Designing a minibinder against a phage integrase SAM-like domain

The target is a bacterial phage integrase SAM-like domain-containing protein.

Target sequence: MENFLFEEFSRRYKITGASSSVKQIYRLINHFLEFVTHKYPYVKKIEMINQDHRNAFYRYLKKKGQQGKISKSYIKDYLYAANKLFKEIGKPELCYDVSKILKSFESIKTIDVTLEEFNNIKTCRRKYGKVIVP

Starting binder: HIDFLIKSFLKFQEKVYDIVSDSIDFDVLNPNEKNEEVKEERKRRKERRELAIRSLLAFKDYIIKIILA

Predicted complex (target, then binder):
């Protein structure tokens, strides 16, 4: 069964651009609207989409990314597509700061390398002895 | 002795992860809030995460110097 919010969006709004990019954007918008319809069944009209739905979708994408079920690149595409939706429906205040979100994921990943680094340094010192002289 | 320092670092790293994640989530979940309390909380969280990251990196450098000494 077709998502009724996506049908309403597609009928009322038109996203312009290169044909292949537009098809991808519509597909990702449909996924966002399916998420909203599934989690918030009382949302019957596009104009009912609000900050609660936006925030819930961010948490959903973050969880999926942490579970390794979607890539950071795909999260980026989802967030940009949602931003297009928010702009088209006249709610640009709902837009995500995509570069800031992606930058935060990168910062966390950089911090996470350290145990392996310590083990490698300890192994190098133990294996070669004289390389690491106190 | 060095294994204790590495374990302490890993526990601190977990706290830094939480601080950074919570701070970013706060910014994302409150996108265009002009409320002064929200603005102050964003600033406080930003300062806290920046300090936490600097402290973690300094702790990492300290431990590496001990391993190599």
């Amino acid at each position: 069964m077709e998502n009724f919010l996506f049908e309403e969006f597609s009928r009322r709004y038109k996203i312009t651009g290169a044909s292949s990019s537009v098809k991808q954007i519509y597909r990702l918008i449909n996924h966002f609207l399916e998420f909203v319809t599934h989690k918030y069944p009382y949302v019957k009209k596009i104009e009912m989409i609000n900050q609660d739905h936006r925030n819930a979708f961010y948490r959903y994408l973050k969880k999926k990314g942490q579970q390794g079920k979607i890539s950071k690149s795909y999260i980026k595409d989802y967030l940009y597509a949602a931003n297009k939706l928010f702009k088209e429906i006249g709610k640009p205040e709902l837009c995500y700061d995509v570069s800031k979100i992606l930058k935060s994921f990168e910062s966390i990943k950089t911090i996470d390398v350290t145990l392996e680094e310590f083990n490698n340094i300890k192994t190098c010192r133990r294996k070669y002895g004289k390389v690491i002289v106190p | 002795h060095i294994d204790f320092l590495i374990k302490s670092f890993l526990k601190f790293q977990e706290k830094v992860y939480d601080i950074v994640s919570d701070s970013i989530d706060f910014d994302v979940l409150n996108p265009n809030e002009k409320n002064e309390e929200v603005k102050e909380e964003r600033k406080r969280r930003k300062e806290r995460r920046e300090l936490a990251i600097r402290s973690l990196l300094a702790f990492k450098d300290y431990i590496i110097k001990i391993i190599l000494a």

Every structure here is a computed model of target and binder, and every outcome is a prediction rather than a measurement.

Problem. How does P31V+I63L+A69L compare with the starting binder?

Solution. It ranks worse, so the starting binder remains the parent sequence, the best design so far. In the binder's loops, Pro31 rests against target Gln51 and Arg54, and Ala69 grazes target Arg125; Ile63, in its second helix, meets target Phe118. The mutant cannot be placed reliably, so contacts offer no explanation.

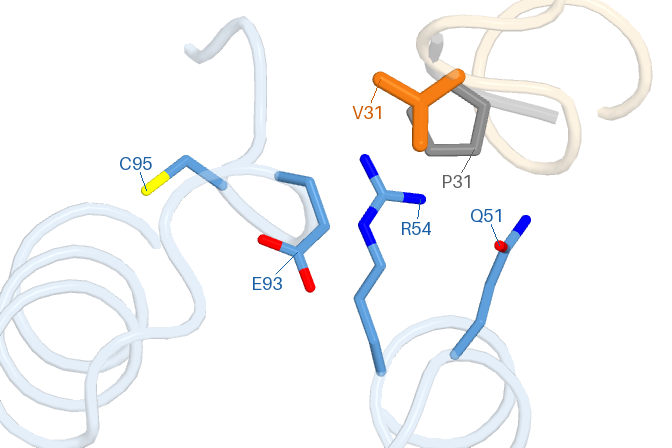
P31V near target Gln51, Arg54 and Glu93, with the old side chain gray, the new one orange and target residues blue. Throughout, dashed lines are the polar contacts of just the one model drawn; the discussion ignores those that don't recur across predictions.

Problem. What does Q13Y+L57I+I67M do?

Solution. Predicted affinity rises sharply, and this mutant becomes the parent sequence. In the binder's first helix, Gln13 touched target Ile111 and Asp112 and hydrogen-bonded to Thr114; the tyrosine lies against target Ile111 and Leu115 and hydrogen-bonds to Asp112. In the second helix, Ile57 only brushes the target, while Met67 trades target Phe118 for side-chain contact with Arg125. Better nonpolar packing may outweigh the loss of salt bridges to target Lys100 and Lys122, but no substitution can be credited alone.

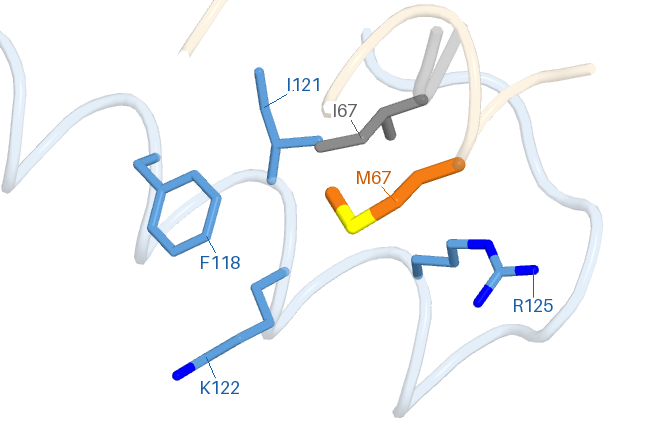
I67M among target Phe118, Ile121, Lys122 and Arg125.

Problem. How does S21D+P31S+E50D fare?

Solution. It is a poorer predicted binder. Binder position 21, in the first helix, swaps a hydrogen bond to target Lys62 for a salt bridge, and position 50 stays off the interface. The loop's Ser31 meets target Lys100 instead of Gln51 and Arg54, and nearby backbone hydrogen bonds to those residues vanish. A displaced loop may be the cost.

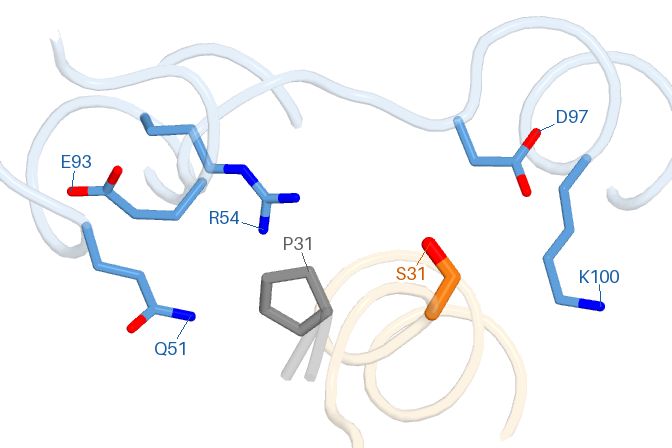
P31S with target Gln51, Arg54 and Lys100.

Problem. What follows from I6R+L29S+L56V?

Solution. The combination is predicted to be harmful. In the binder's first helix, Arg6 keeps isoleucine's contacts but brings positive charge close to target Lys122, while Ser29 retains its backbone hydrogen bonds but loses leucine's packing against target Asn55 and Arg59. In the second helix, Val56 no longer reaches target Ile111. Repulsion and thinner packing could both contribute.

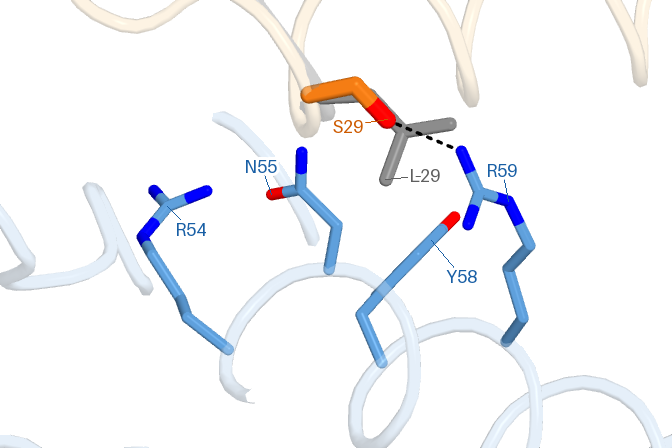
L29S beside target Asn55, Tyr58 and Arg59.

Problem. Where does R42D+L56R+K60E rank?

Solution. It ranks worse than the parent sequence. These substitutions all lie in the binder's second helix. Asp42 removes a positive charge near target Lys100, but Arg56 gives up most of leucine's contact with target Ile111 and Thr114. Binder Glu60 loses lysine's packing against target Thr114 and Phe118 and its salt bridge to Glu117, which probably repels the new acid. The binder also shifts position.

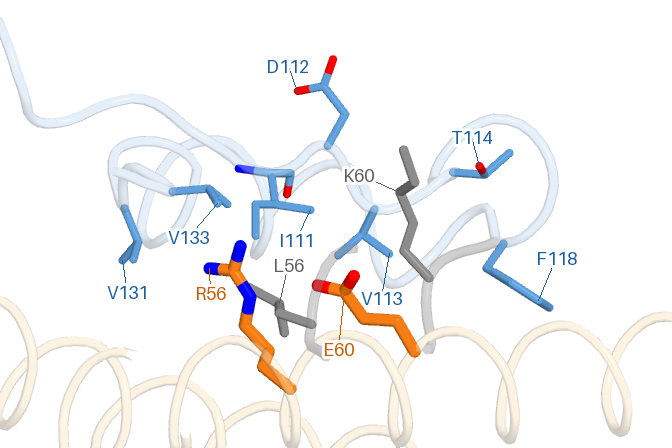
K60E+L56R with target Ile111, Val113, Thr114 and Phe118.

Problem. What is the effect of F9Y+V20A+I24T?

Solution. Predicted affinity falls steeply. Along the binder's first helix, the ring at position 9 moves from target Phe118 to Leu115, Ala20 loses valine's hold on target Ile108 and Ile111, and Thr24 keeps target Ser104 but loses Ile108. Smaller side chains plausibly leave these nonpolar residues poorly covered.

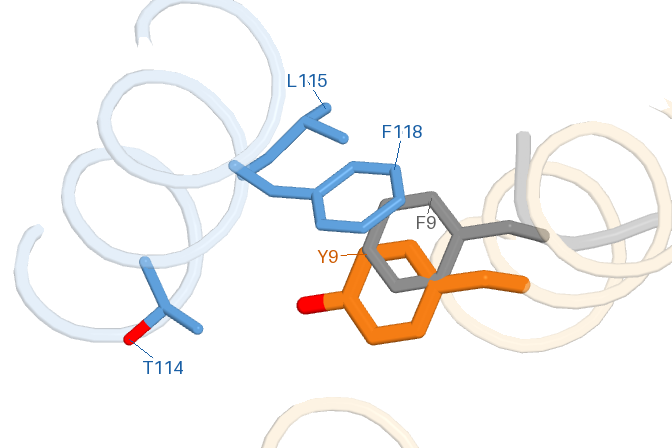
F9Y near target Thr114, Leu115 and Phe118.

Problem. How does Y13F+D25N+K60E compare with the parent sequence?

Solution. It is a much poorer predicted binder. No dependable pose emerges, so the new contacts are unknown. The substitutions remove the binder's Tyr13 hydroxyl, a likely partner for target Asp112, neutralize first-helix Asp25, which pairs with target Lys62, and reverse the charge facing target Glu117. Lost charge pairing is a reasonable guess.

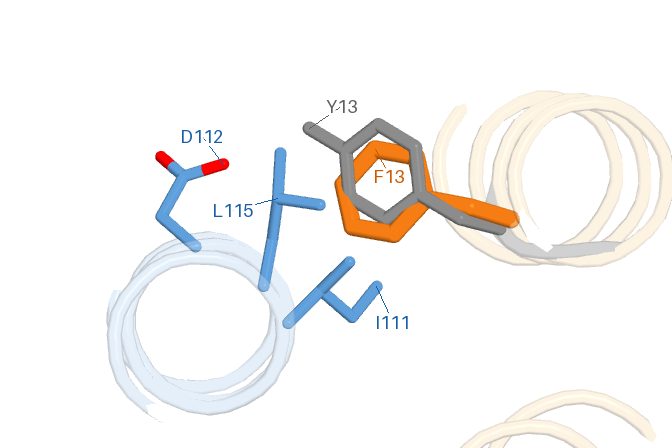
Y13F, overlaid on the earlier design's pose, with target Ile111, Asp112 and Leu115.

Problem. What happens with Y17F+L56H+K60M?

Solution. The mutant ranks far worse. Binder Phe17, in the first helix, still touches target Ile108, whereas binder His56 keeps target Ile111 but loses Thr114. Methionine at position 60 preserves lysine's packing but cannot form the salt bridge to target Glu117. This suggests that the charge matters, though it is not tested alone.

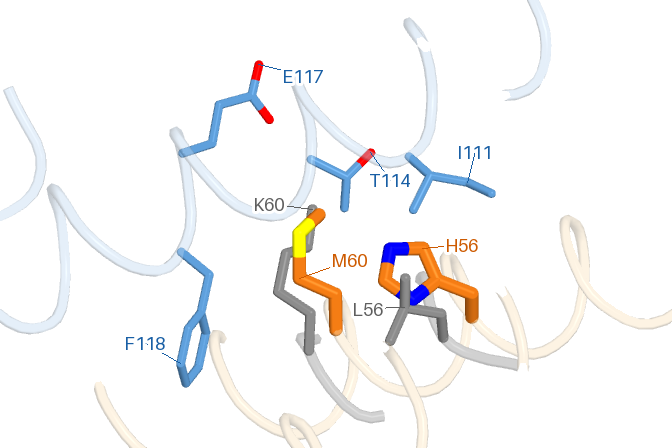
K60M+L56H beside target Ile111, Thr114, Glu117 and Phe118.

Problem. What does Y17E+I57A+I64L do?

Solution. Predicted affinity falls. Binder position 17 moves from target Ile108 to Ile111, and the binder's Val16 and Val20 lose their contacts with this patch, which may suit a ring better than a carboxylate. In the second helix, position 57 remains marginal, and Leu64 meets target Ile121 as isoleucine did.

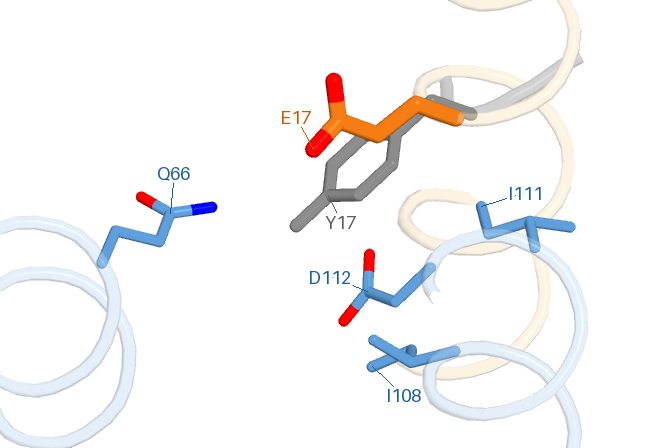
Y17E among target Gln66, Ile108, Ile111 and Asp112.

Problem. How does F9D+Y17F+I63F fare?

Solution. It is predicted to be very harmful. Binder Asp9 puts a charge against target Phe118 where a ring was, probably at a cost in lost hydration. Binder Phe17 moves from target Ile108 to Ile111. Although binder Phe63 adds contact with target Ile121, the binder's Ile6, Val20 and Ile53 each lose packing.

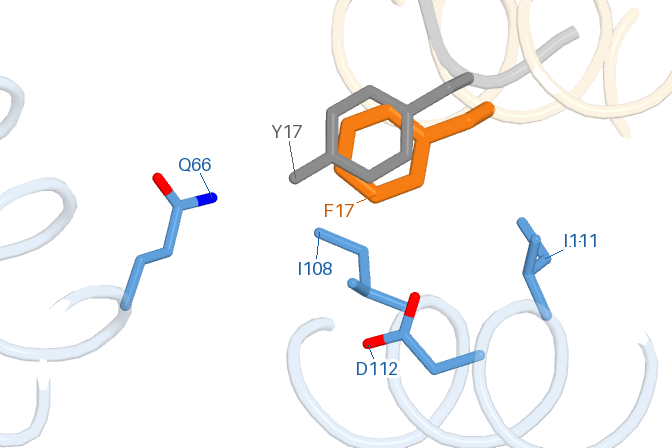
Y17F with target Gln66, Ile108, Ile111 and Asp112.

Problem. Where does Y17L+V28K+R42Y rank?

Solution. It ranks far worse. Val28, near the end of the binder's first helix, nestles against target Tyr58 and Ile101, where a long, charged lysine may fit badly. The binder also loses its ring beside target Ile108 and its arginine near target Lys100. With no trustworthy placement for the mutant, the cause stays uncertain.

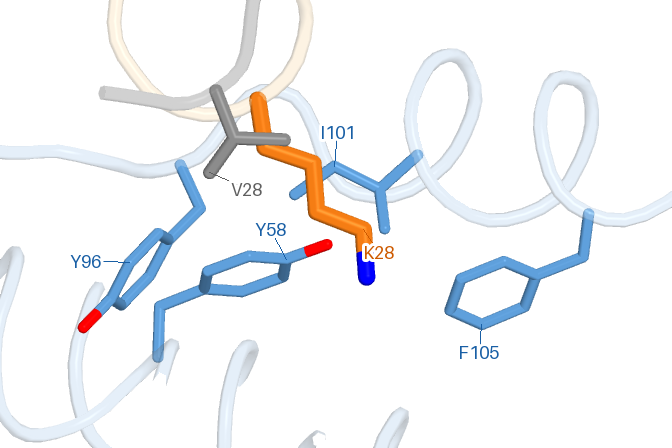
V28K, overlaid on the earlier design's pose, with target Tyr58, Tyr96, Ile101 and Phe105.

Problem. What is the effect of D18E+P31A+I63V?

Solution. It is predicted to be helpful, and all three substitutions join the parent sequence. Binder position 18, in the first helix, stays off the interface. Binder Ala31 only grazes target Arg54, so proline's packing appears dispensable, and binder Val63 still meets target Phe118. Elsewhere, the binder's Ile64 and Met67 now reach that ring, and its Asp27 regains a salt bridge to target Lys100. Smaller side chains may let the helices settle, but no single cause is isolated.

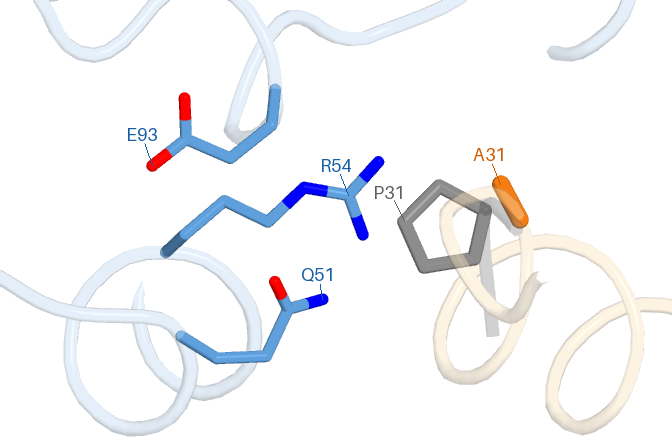
P31A near target Gln51, Arg54 and Glu93.

Problem. What follows from L10E+R54K+A69Q?

Solution. The result is a poorer predicted binder. Position 10, in the binder's first helix, exchanges contact with target Phe118 for a salt bridge to Lys122. Binder position 54 remains away from the target, and the terminal Gln69 just skims target Lys130. Covering the ring seems to be worth more than the new charge pair.

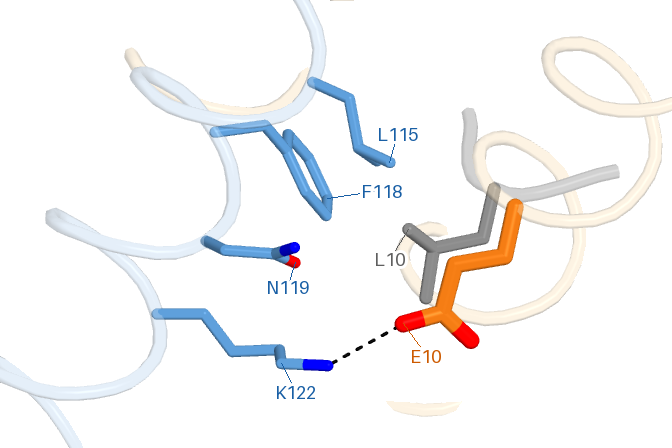
L10E beside target Leu115, Phe118 and Lys122.

Problem. What happens with V20Y+L56E+V63I?

Solution. There is a large fall in predicted affinity. Binder Tyr20 meets target Ile108 where valine met Ile111, and binder Glu56 abandons target Ile111 and Thr114. The restored binder Ile63 still touches target Phe118. The pose changes, perhaps because added bulk and charge disturb the nonpolar fit around target Ile111.

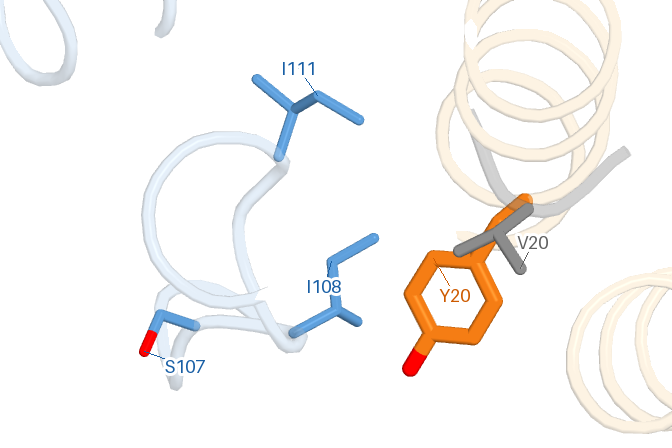
V20Y with target Ser107, Ile108 and Ile111.

Problem. How does F9M+L10M+L68V compare with the parent sequence?

Solution. It ranks far worse. Both methionines keep contact with target Phe118, and binder Met10 adds target Leu115. At the end of the second helix, Val68 loses leucine's contact with target Val131 and only brushes target Ile121 and Val133. The missing ring and shorter reach may matter, but the contacts hardly explain so large a drop.

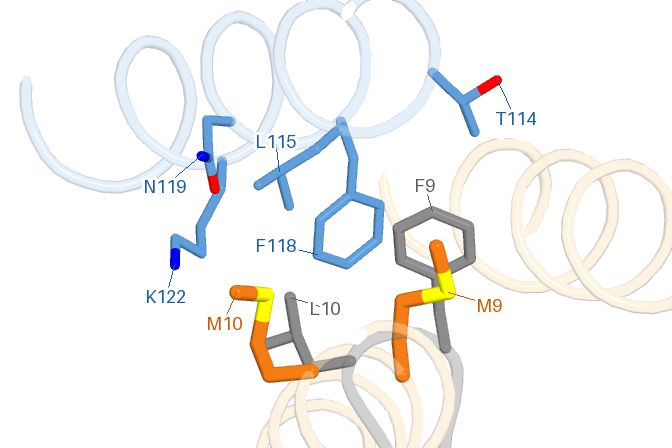
L10M+F9M near target Thr114, Leu115 and Phe118.

Problem. What does L10F+D27Q+N32H do?

Solution. It is predicted to be harmful. Binder Phe10 spreads beyond target Phe118 to Leu115, Asn119 and Lys122. Further along the first helix, Gln27 trades the salt bridge to target Lys100 for a hydrogen bond to Ser104, and loop position 32 moves its hydrogen bond from the backbone of target Glu93 to Gln51. The added contacts apparently do not repay those lost.

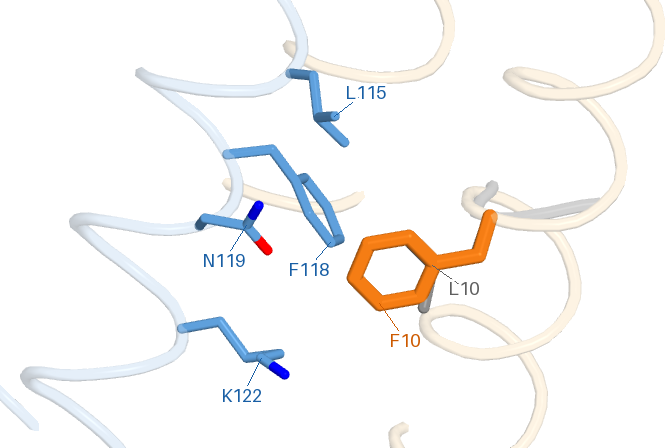
L10F among target Leu115, Phe118, Asn119 and Lys122.

Problem. How does F9L+L10F+Y13H fare?

Solution. Predicted affinity falls sharply. Binder Leu9 and Phe10 both keep target Phe118 and add Leu115, while binder His13 touches target Ile111 and Leu115 as tyrosine did. The smaller, more polar histidine may cover them less well. The binder's distant Asn32 and Ile53 also lose contacts, leaving the cause unclear.

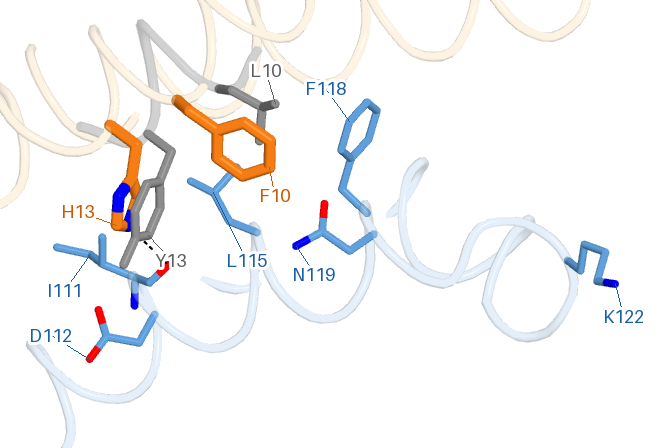
L10F+Y13H with target Ile111, Asp112, Leu115 and Phe118.

Problem. Where does F9Y+E18G+N35T rank?

Solution. This mutant ranks far worse. Binder Tyr9 stays against target Phe118 and adds a hydrogen bond to Thr114, while binder position 18 and loop position 35 make no lasting contact before or after. Elsewhere, binder Tyr17 loses its hydrogen bond to target Gln66, and binder Asp27 its salt bridge. Glycine may loosen the first helix, though the tyrosine could also be responsible.

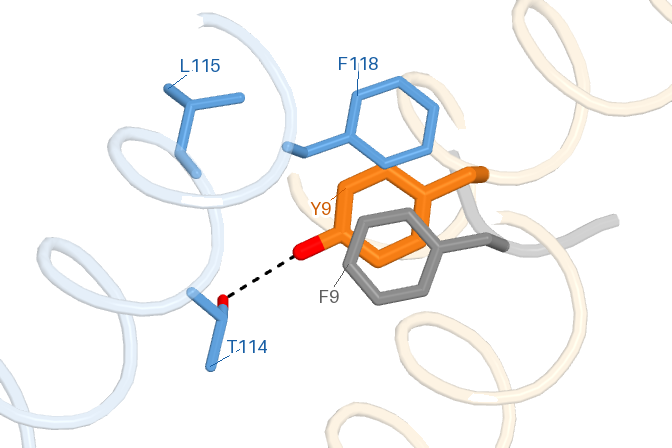
F9Y beside target Thr114, Leu115 and Phe118.

The best design overall carries Q13Y+D18E+P31A+L57I+I63V+I67M. It is a far better predicted binder than the start, and its interface is modelled with confidence.

Final binder: HIDFLIKSFLKFYEKVYEIVSDSIDFDVLNANEKNEEVKEERKRRKERRELAIRSLIAFKDYVIKIMLA

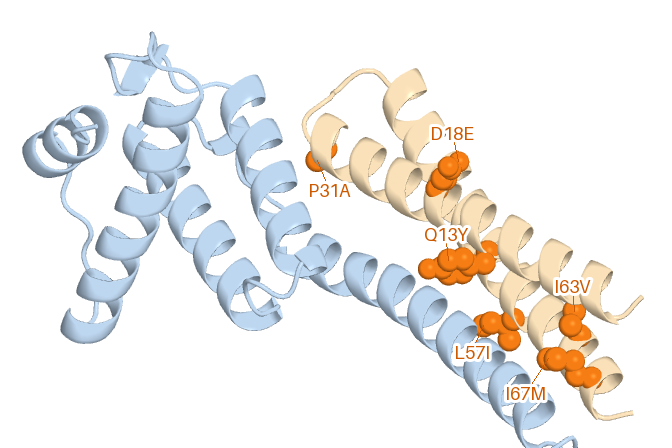
The whole final complex, with the target pale blue, the binder pale orange and side chains that differ from the start as orange spheres.

Since substitutions always come in groups, each preference is an inference. The predictions favor a nonpolar face along the target helix bearing Ile108, Ile111, Leu115, Phe118 and Ile121. Binder Ile6, Phe9, Leu10, Val63, Ile64 and Met67 surround target Phe118, with the long methionine also reaching target Arg125. Binder Tyr13 and the aliphatic Val16, Val20, Ile53 and Leu56 cover target Ile111. Binder Tyr17 and Ile24 cover target Ile108, and the compact binder Val28 fits against target Tyr58 and Ile101.

Around that face, the predictions favor complementary charges: binder Asp25 with target Lys62, binder Asp27 with target Lys100, and binder Lys60 with target Glu117. They disfavor mutants that break those pairs, put charge at binder positions 6, 9, 10, 17, 28 or 56, replace binder Phe9, resize binder Val20, or introduce glycine into the first helix.